The target was mouse WD repeat-containing protein 54 (Wdr54). The site lay in its N-terminal portion, where a short helix adjoined several strands and loops.

Target sequence: MFRRERSIPLRSSAAALSNNLSVLQLPARDLTHFGVVHGPSAQLLSAAPEGVPLAQRQLHVKEGAGVSPPLITQVHWCVLPFRVLLVLTSHRGIQMYESDGSVMVYWHALDSGDASSVQAMFARGIAASVHFICVGTCSGRVLVFDIPAKGPNIVLSEELAGHQTPITDIATERAQGQDGVADMVTADDSGVLCVWRSGPEFTLLTRIPGFGVPCPSVQLWQGIVAAGYGNGQVRLYDASTGALHVQISAHARTISALDLAPEVGKLLSAAEDTFVHIWKLNRNPESGSIEVEHCHGECISDTQVCGARFCDPLGSSFAVTGYDLAEILRFGTV

The starting binder was a 119-residue nanobody (VHH): EVQLLESGGGEVQPGGSLRLSCAASGFTFSSYEISWYRQAPGKQREWVSTIRSGGKTNYAESVKGRFTISRDNAKNTLYLQMSSLRAEDTAVYYCARYSDYWSLSTDYWGQGTLVTVKP

Modelled complex:
């Protein structure tokens, strides 16, 4: 049973963007770091379960020579084996920071400043895969950055071609398991999904065709691709075959966030219809079929949900951001 | 200079109790979050317990109900009261400090005190 807890005030409201809430869980310190985007700024907050913000910081889109608007699309903590980086994507490019947001360690411009070749550009979609950070772009290309264990010597090592419309979201396998190998799913505005395997070069394993509806949010757990669509459907696919196992009419409007509590196999879906739902994912051990059970529904009155994330690995608490809402709402089990 | 000095380790039988201490100097102890970590032979260091500057505590699942962290800000001392000790609790125990709320890791460590649980 989830109950509303003390909210965390924001300096600015959340922008109407899918996946507009990022968390970094610090269970040893009983702290969570939150990231929320509004226009040219990302607000970072560190808070205890009591809801009092203990520290705050703002990041800003980098000043550039180009004509792109100063708009951030996402902020995300990328957890790598030896390092954690905070990544900010925008219409101007990709900014990577130390985990506390205090020092920018890398900048990759998408806007070159050449007025004769101006095109509308943006980055969107961020995930860590082993020692790589992968970032989507509006062309459908995915940029792969090779991240050293320390220092600023970050290299763009690869570009992945699998999509022809803007990337919406990227997620890596949430199940713990393999040294040096991780599977990753990418999604786009046409609803196409690609499953990749990391390595010296990333390999396309599976391509799942779209059906005319954008896919704003994805997760990957134990070989299950969970996809949230612009028509309110949640779909569960087998990552190795691309087979659709489950289709749920979960929401009445666009799904704006999916998250997963990997230790318990719980999926969170949140949408512009003002609802958050929690689902339990399982595989039938005899048939291998993917199964789903509804666990909880929460109505977030008077707000279109922009972001929603679990705040712990067991899925016992979650946080929500809403369009034009100047606080992060929190919910926890008693 | 910042110093953390652990003491109170020793040999104890299963089911026994020990109290570890960590004497702190060189900084305003009451303003900092301090943790206990442990490292068994051949294993990586693992988190045991944390106490915030305001006194809020947290514990690893493996020690909940058996260990109690506390602090005495007047004496600049961190404590770990261990009870119902098991063989798997055998390790070198360290105290460590976090620099601020943003840090993912500790900035200063003690030299450690050995706890051995023998049959």
């Amino acid at each position: 049973m989830f109950r509303r807890e003390r909210s965390i005030p924001l300096r600015s409201s959340a922008a109407a963007l899918s996946n507009n809430l990022s968390v970094l869980q610090l269970p040893a310190r009983d702290l969570t770091h939150f990231g929320v985007v509004h226009g040219p700024s990302a607000q970072l907050l560190s808070a205890a379960p009591e809801g009092v913000p203990l520290a705050q910081r703002q990041l800003h889109v980098k000043e550039g020579a180009g004509v792109s608007p100063p708009l951030i699309t996402q902020v995300h903590w990328c957890v790598l084996p030896f390092r954690v980086l905070l990544v900010l994507t925008s219409h101007r490019g990709i900014q990577m920071y130390e985990s506390d947001g205090s020092v920018m360690v890398y900048w990759h411009a998408l806007d070159s400043g050449d007025a004769s070749s101006v095109q509308a550009m943006f980055a969107r979609g961020i995930a860590a895969s082993v020692h790589f950070i992968c970032v989507g772009t509006c062309s459908g290309r995915v940029l792969v950055f090779d991240i050293p264990a320390k220092g600023p010597n970050i290299v763009l090592s690869e570009e992945l071609a699998g999509h022809q419309t803007p990337i919406t979201d990227i997620a890596t396998e949430r199940a713990q398991g393999q040294d040096g190998v991780a599977d990753m799913v990418t999604a786009d505005d046409s609803g196409v999904l690609c499953v990749w395997r990391s390595g010296p070069e990333f390999t396309l394993l599976t391509r799942i065709p779209g059906f005319g509806v954008p896919c704003p949010s994805v997760q990957l757990w134990q070989g299950i691709v969970a996809a949230g669509y612009g028509n309110g459907q949640v779909r569960l696919y087998d990552a190795s075959t691309g087979a659709l196992h489950v289709q749920i009419s979960a929401h009445a409007r666009t799904i704006s966030a999916l998250d997963l509590a990997p230790e318990v196999g719980k999926l969170l879906s949140a949408a512009e219809d003002t609802f958050v739902h929690i689902w339990k994912l399982n595989r039938n051990p005899e048939s291998g079929s993917i199964e789903v059970e509804h666990c909880h529904g929460e109505c977030i009155s008077d707000t279109q949900v922009c972001g929603a994330r679990f705040c712990d690995p067991l899925g016992s608490s979650f946080a929500v951001t809403g369009y034009d809402l100047a606080e992060i709402l929190r919910f926890g089990t008693v | 200079e910042v110093q953390l000095l652990e003491s109170g380790g020793g040999e104890v039988q299963p089911g026994g109790s020990l109290r570890l201490s960590c004497a702190a100097s060189g900084f305003t102890f009451s303003s900092y979050e301090i943790s206990w970590y442990r490292q068994a032979p051949g294993k990586q260091r693992e988190w045991v317990s944390t106490i915030r500057s305001g006194g809020k505590t947290n514990y690893a699942e493996s020690v909940k109900g058996r260990f109690t962290i506390s602090r005495d800000n007047a004496k600049n001392t961190l404590y770990l009261q261990m009870s119902s000790l098991r063989a798997e609790d055998t390790a070198v125990y360290y105290c460590a400090r976090y620099s601020d709320y943003w840090s993912l890791s500790t900035d200063y460590w003690g030299q450690g005190t050995l706890v051995t649980v023998k049959p």

Numbering is sequential along each chain and follows no antibody scheme. All structures and outcomes were computed, and none was confirmed by experiment.

At the start, all three CDRs of the binder touched the target's Pro27–Arg29 helix, and CDR3 also reached across the neighbouring strands. Each candidate was made from, and compared with, the best design so far, called the reference. All mutations were in the binder.

## Candidate 1: position 33

Mutating glutamate 33 to aspartate appeared to impair predicted binding. This CDR1 residue formed a salt bridge with target Arg29 before and after, but CDR2 contacts shifted. Binder Lys56 lost its salt bridges to target Asp30 and Glu50, and binder Arg52 left target Leu31 for a salt bridge with Asp30. Aspartate is one methylene shorter, so reaching Arg29 may have pulled the interface out of position. The starting design remained the reference.

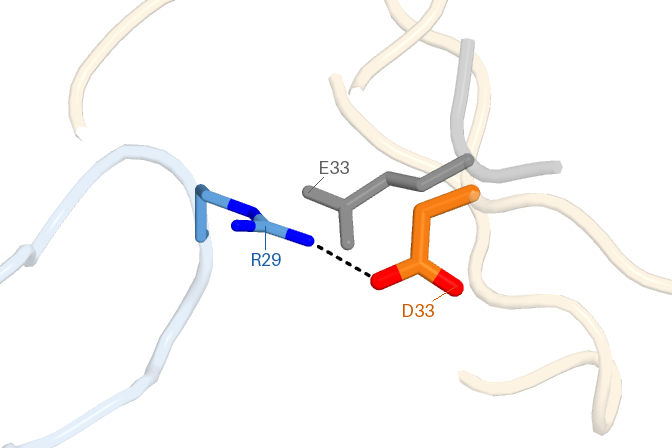
Glutamate 33 to aspartate beside target Arg29, with the old side chain gray, the new one orange and the target residue blue. Throughout, dashed lines are the polar contacts of just the one model drawn; the discussion ignores those that don't recur across predictions.

## Candidate 2: positions 33 and 103

Glutamate 33 to aspartate was evaluated with serine 103 to tryptophan, and the result was predicted to bind far more loosely than the reference. In CDR3, Ser103 had hydrogen-bonded through its backbone to target Arg29, whereas the mutant could not be placed reliably. Since the aspartate alone did less harm, the bulky indole probably added to the loss by crowding the loop.

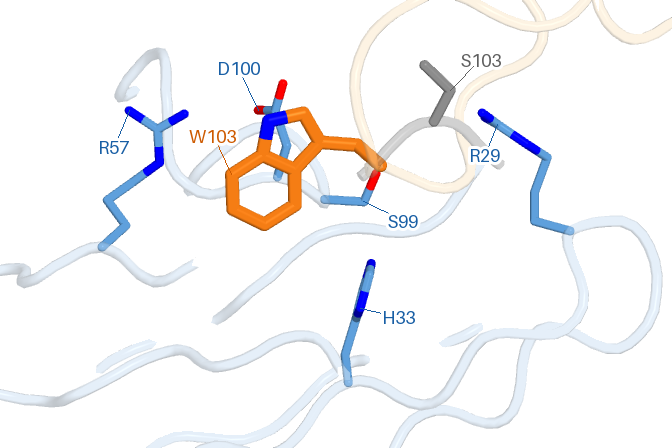
Serine 103 to tryptophan, with target Arg29, His33, Arg57, Ser99 and Asp100.

## Candidate 3: positions 56, 98 and 108

The complex bearing lysine 56 to tyrosine, tyrosine 98 to histidine and tyrosine 108 to histidine was modelled as much looser than the reference. Lys56 had paired with target Asp30 and Glu50, Tyr98 had rested against target Arg29, and Tyr108 had made no lasting contact. No dependable binding geometry emerged, and the loss could not be assigned to one mutation.

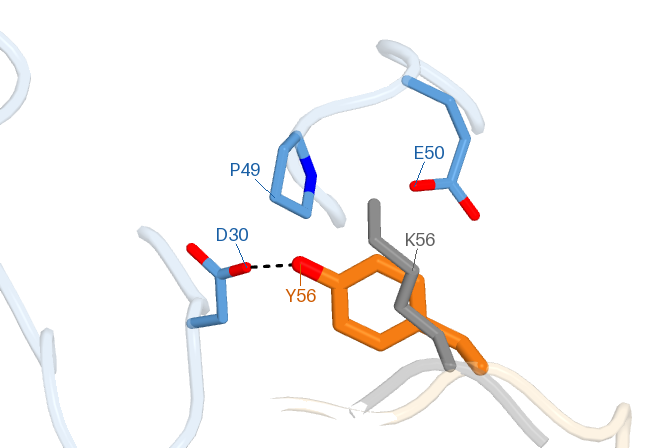
Lysine 56 to tyrosine, with target Asp30, Pro49 and Glu50.

## Candidate 4: positions 53 and 56

The predicted effect of serine 53 to arginine with lysine 56 to histidine, both in CDR2, was favorable. Position 53 stayed free of steady contact. His56 replaced lysine's salt bridges with a hydrogen bond to target Asp30, and binder Asn58 gained one to the backbone of target Ala28. The compact imidazole may have seated CDR2 better, although neither mutation was tested alone. Both entered the reference.

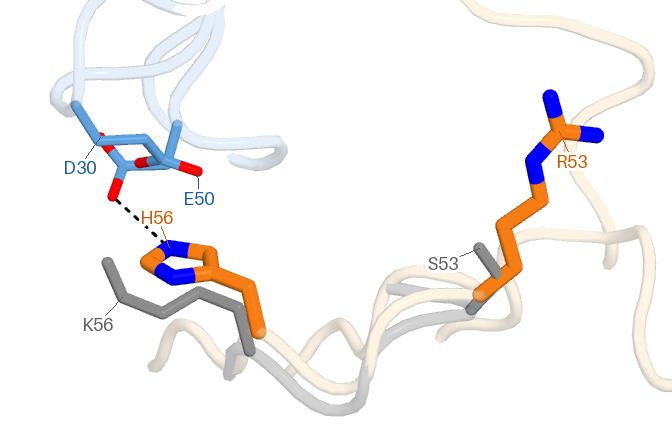
Lysine 56 to histidine and serine 53 to arginine, with target Asp30 and Glu50.

## Candidate 5: positions 52 and 101

Next came arginine 52 to valine with tyrosine 101 to histidine, which greatly worsened computed binding. Arg52 had hydrogen-bonded to the backbone of target Arg29 and leaned on Leu31, while Tyr101 had covered target Leu54 and Ala55. Valine's side chain cannot donate a hydrogen bond, and histidine offers less nonpolar surface. Either could have mattered, but the mutant's placement was too uncertain to tell.

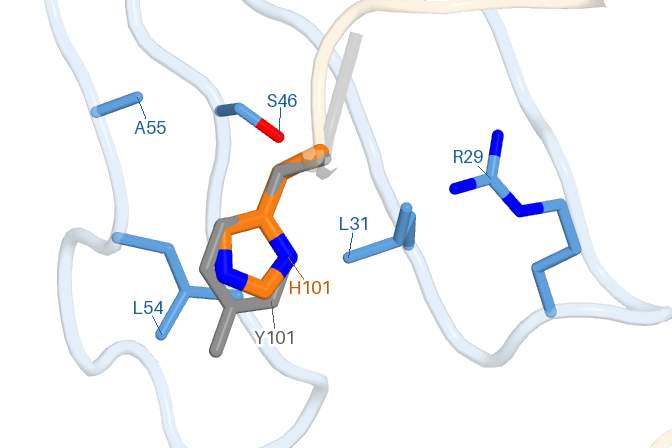
Tyrosine 101 to histidine, with target Arg29, Leu31, Ser46, Leu54 and Ala55.

## Candidate 6: positions 98 and 102

Tyrosine 98 to serine with tryptophan 102 to threonine appeared to impair predicted binding severely. Tyr98 had flanked target Arg29, and Trp102 had nestled among target His33, Leu44 to Ser46, Ala55 to Arg57 and Asp100. No trustworthy arrangement was found, plausibly because small polar side chains could not fill the space left by these CDR3 rings.

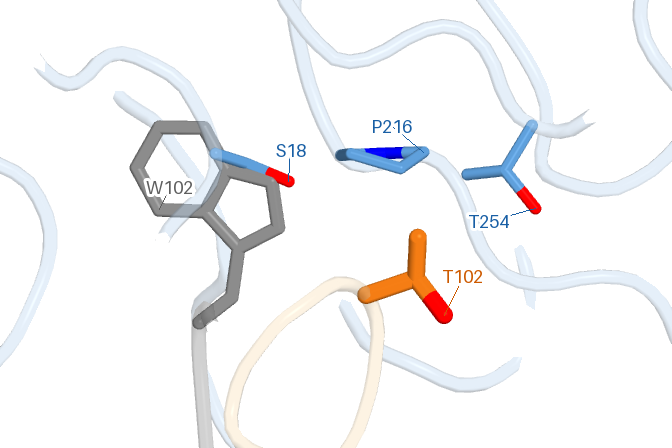
Tryptophan 102 to threonine, with the old binder laid onto the new pose and target Ser18, Pro216 and Thr254 drawn.

## Candidate 7: positions 53 and 105

Arginine 53 to serine and serine 105 to glycine were evaluated together, giving a binder predicted to be tighter than the reference. Neither position touched the target steadily before or after, so contacts did not explain the gain. This became the reference, differing from the start only by His56 and Gly105.

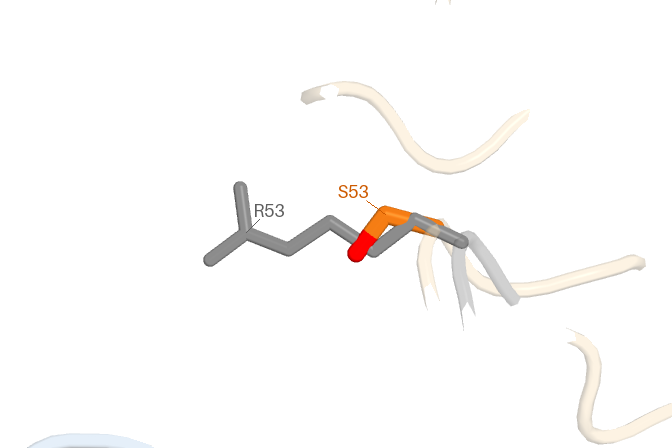
Arginine 53 to serine, with no target residue close enough to draw.

## Candidate 8: positions 101 and 102

The complex bearing tyrosine 101 to glycine and tryptophan 102 to asparagine was expected to be far looser than the reference. The binder sat differently, with Gly101 only grazing target Lys62 and Asn102 brushing target Ser102. Removing both rings probably cost CDR3 its hold on the strands around target Ala55.

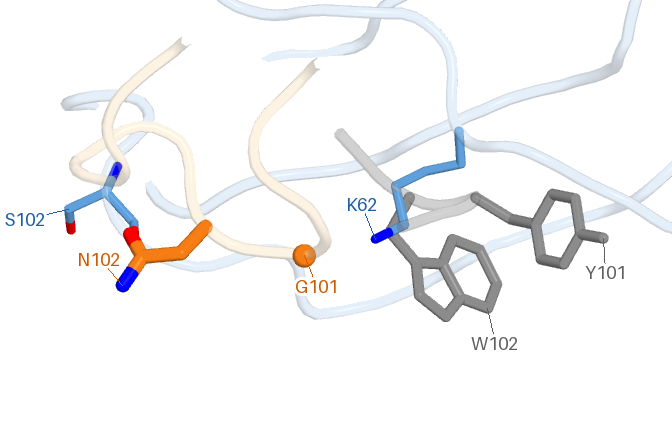
Tyrosine 101 to glycine and tryptophan 102 to asparagine, with the old binder laid onto the new pose near target Lys62 and Ser102.

## Candidate 9: positions 50, 98, 105, 106 and 108

The computed effect of threonine 50 to histidine, tyrosine 98 to tryptophan, glycine 105 to glutamate, threonine 106 to methionine and tyrosine 108 to valine was favorable. In CDR2, Thr50 had only skimmed target Ala28, whereas His50 lay against target Arg29. Trp98 kept tyrosine's contact with that arginine, and binder Tyr101 gained one with target Leu31. The other three positions had no stable contact in either form.

An extra ring beside arginine's flat guanidinium group might have helped, but no single mutation could be credited. All five were carried into the reference.

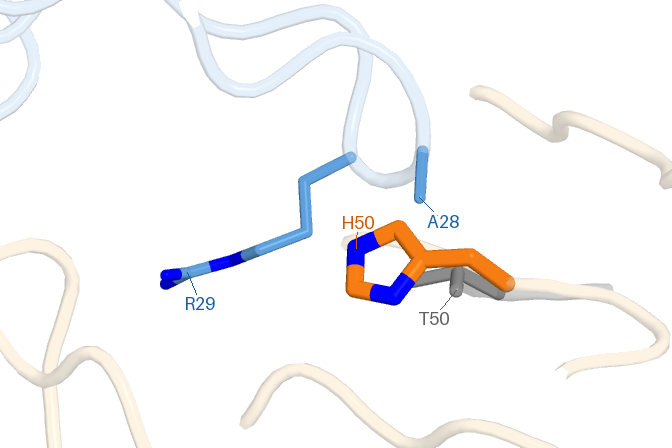
Threonine 50 to histidine, with target Ala28 and Arg29.

## Candidate 10: position 34

Next was isoleucine 34 to methionine, which tended to leave predicted binding alone. Neither hydrophobic side chain engaged the target at this CDR1 position, which usually faces a nanobody's core. The reference was kept.

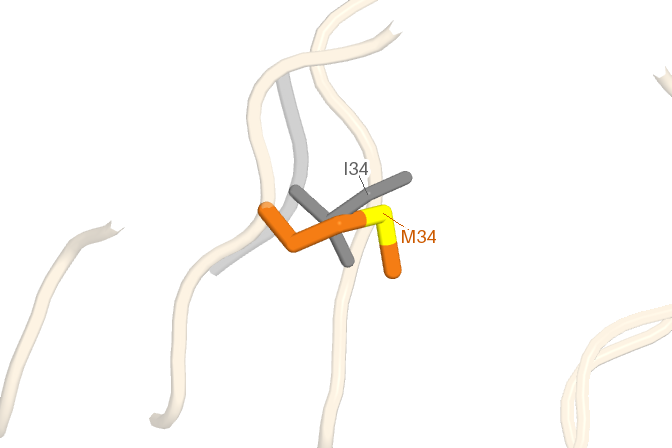
Isoleucine 34 to methionine, with no target residue near enough to show.

## Candidate 11: positions 34 and 98

Isoleucine 34 to methionine with tryptophan 98 to tyrosine appeared to have essentially no effect on modelled binding. Met34 remained outside the interface, and Tyr98 lay against target Arg29 as tryptophan had. Because the methionine alone was neutral, either ring seemed adequate at position 98. The reference retained Trp98.

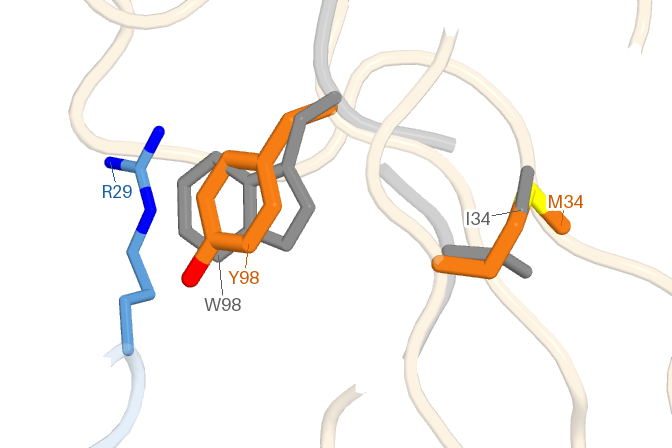
Tryptophan 98 to tyrosine and isoleucine 34 to methionine, with target Arg29.

## Candidate 12: positions 34 and 54

Isoleucine 34 to methionine was evaluated with glycine 54 to serine, and the binder was predicted to be about as tight as the reference. Met34 again made no steady contact. Ser54 in CDR2 gained a glancing touch on target Glu50, apparently too light to matter. Neither mutation was adopted.

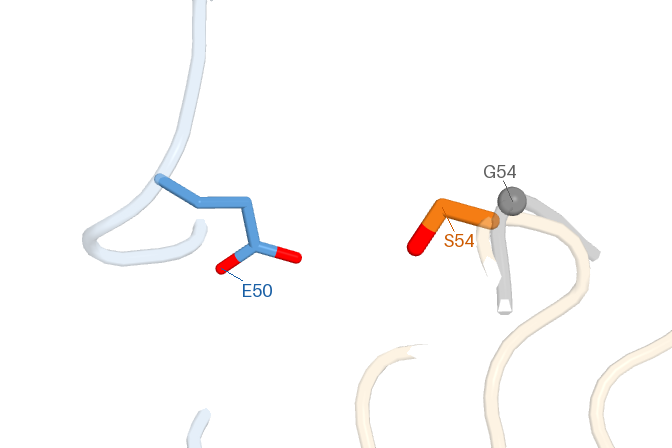
Glycine 54 to serine, with target Glu50.

## Candidate 13: positions 34, 103 and 106

The complex bearing isoleucine 34 to methionine, serine 103 to alanine and methionine 106 to leucine was computed to be much like the reference, which stayed in place. Positions 34 and 106 still lacked lasting contacts. Ala103 preserved serine's hydrogen bond to target Arg29, and since that bond came from the binder's backbone, the hydroxyl seemed dispensable.

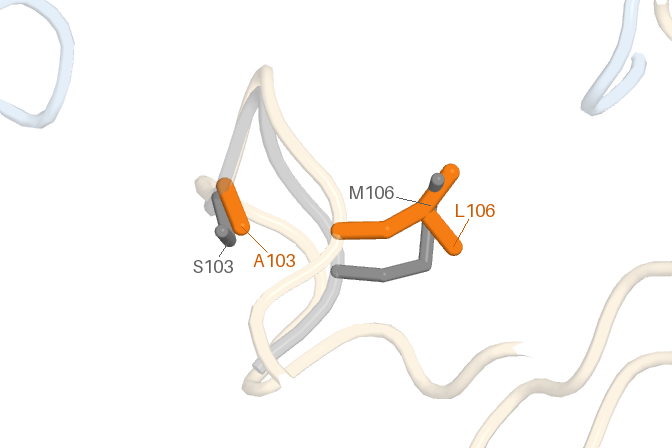
Serine 103 to alanine and methionine 106 to leucine, with no target residue close enough to draw.

## Candidate 14: position 102

The predicted effect of tryptophan 102 to asparagine was strongly detrimental. The indole had spanned target His33, Leu44 to Ser46, Ala55 to Arg57 and Asp100, and without it the binder had no reliable placement. This mutation isolated the position, suggesting that a small polar amide could not replace the ring's broad surface.

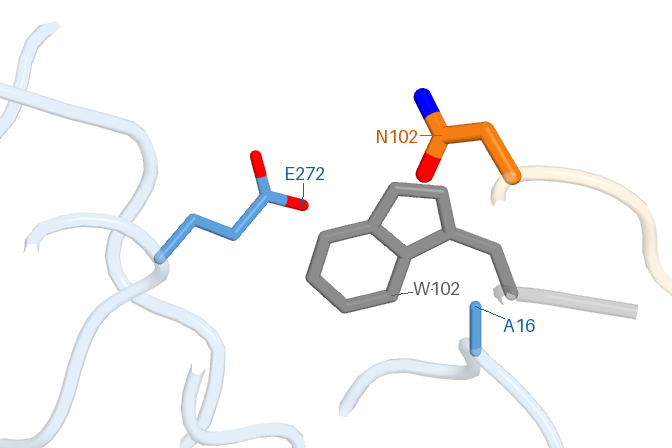
Tryptophan 102 to asparagine, with the old binder laid onto the new pose and target Ala16 and Glu272 drawn.

## The best design and what the predictions favored

Candidate 9 was the best overall, with far better predicted binding than the start and a confidently modelled interface. It differed from the start by His50, His56, Trp98, Glu105, Met106 and Val108.

Final sequence: EVQLLESGGGEVQPGGSLRLSCAASGFTFSSYEISWYRQAPGKQREWVSHIRSGGHTNYAESVKGRFTISRDNAKNTLYLQMSSLRAEDTAVYYCARWSDYWSLEMDVWGQGTLVTVKP

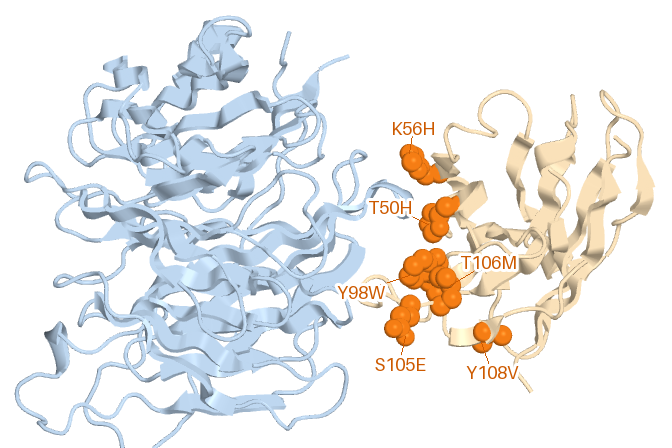
The whole final complex, with the target pale blue, the binder pale orange and side chains that differ from the start as orange spheres.

The predictions favored a binder that covered the target's strands with large nonpolar CDR3 side chains. The evidence was clearest for Trp102. Beside it, Tyr101 met target Leu31, Leu54 and Ala55, while Leu104, never varied, met target Leu24, Leu26, Val84 and Ser99.

They also favored surrounding target Arg29. On the binder, this meant glutamate at 33 for the salt bridge, tyrosine or tryptophan at 98, and backbone hydrogen bonds from 100, 101 and 103, with a small residue such as serine or alanine at 103. In CDR2, Arg52 and Asn58 held the backbone of the target's helix. Histidines at 50 and 56 met target Arg29 and Asp30 respectively, though each was favored only alongside other mutations.

The predictions argued against shortening binder Glu33, putting a bulky residue at 103 or replacing Trp102 with a small polar one. Combinations that removed Arg52 or Tyr101, or put histidine or serine at 98, also fared badly, while the modest changes at 34, 54 and 106 in candidates 10 to 13 made little difference.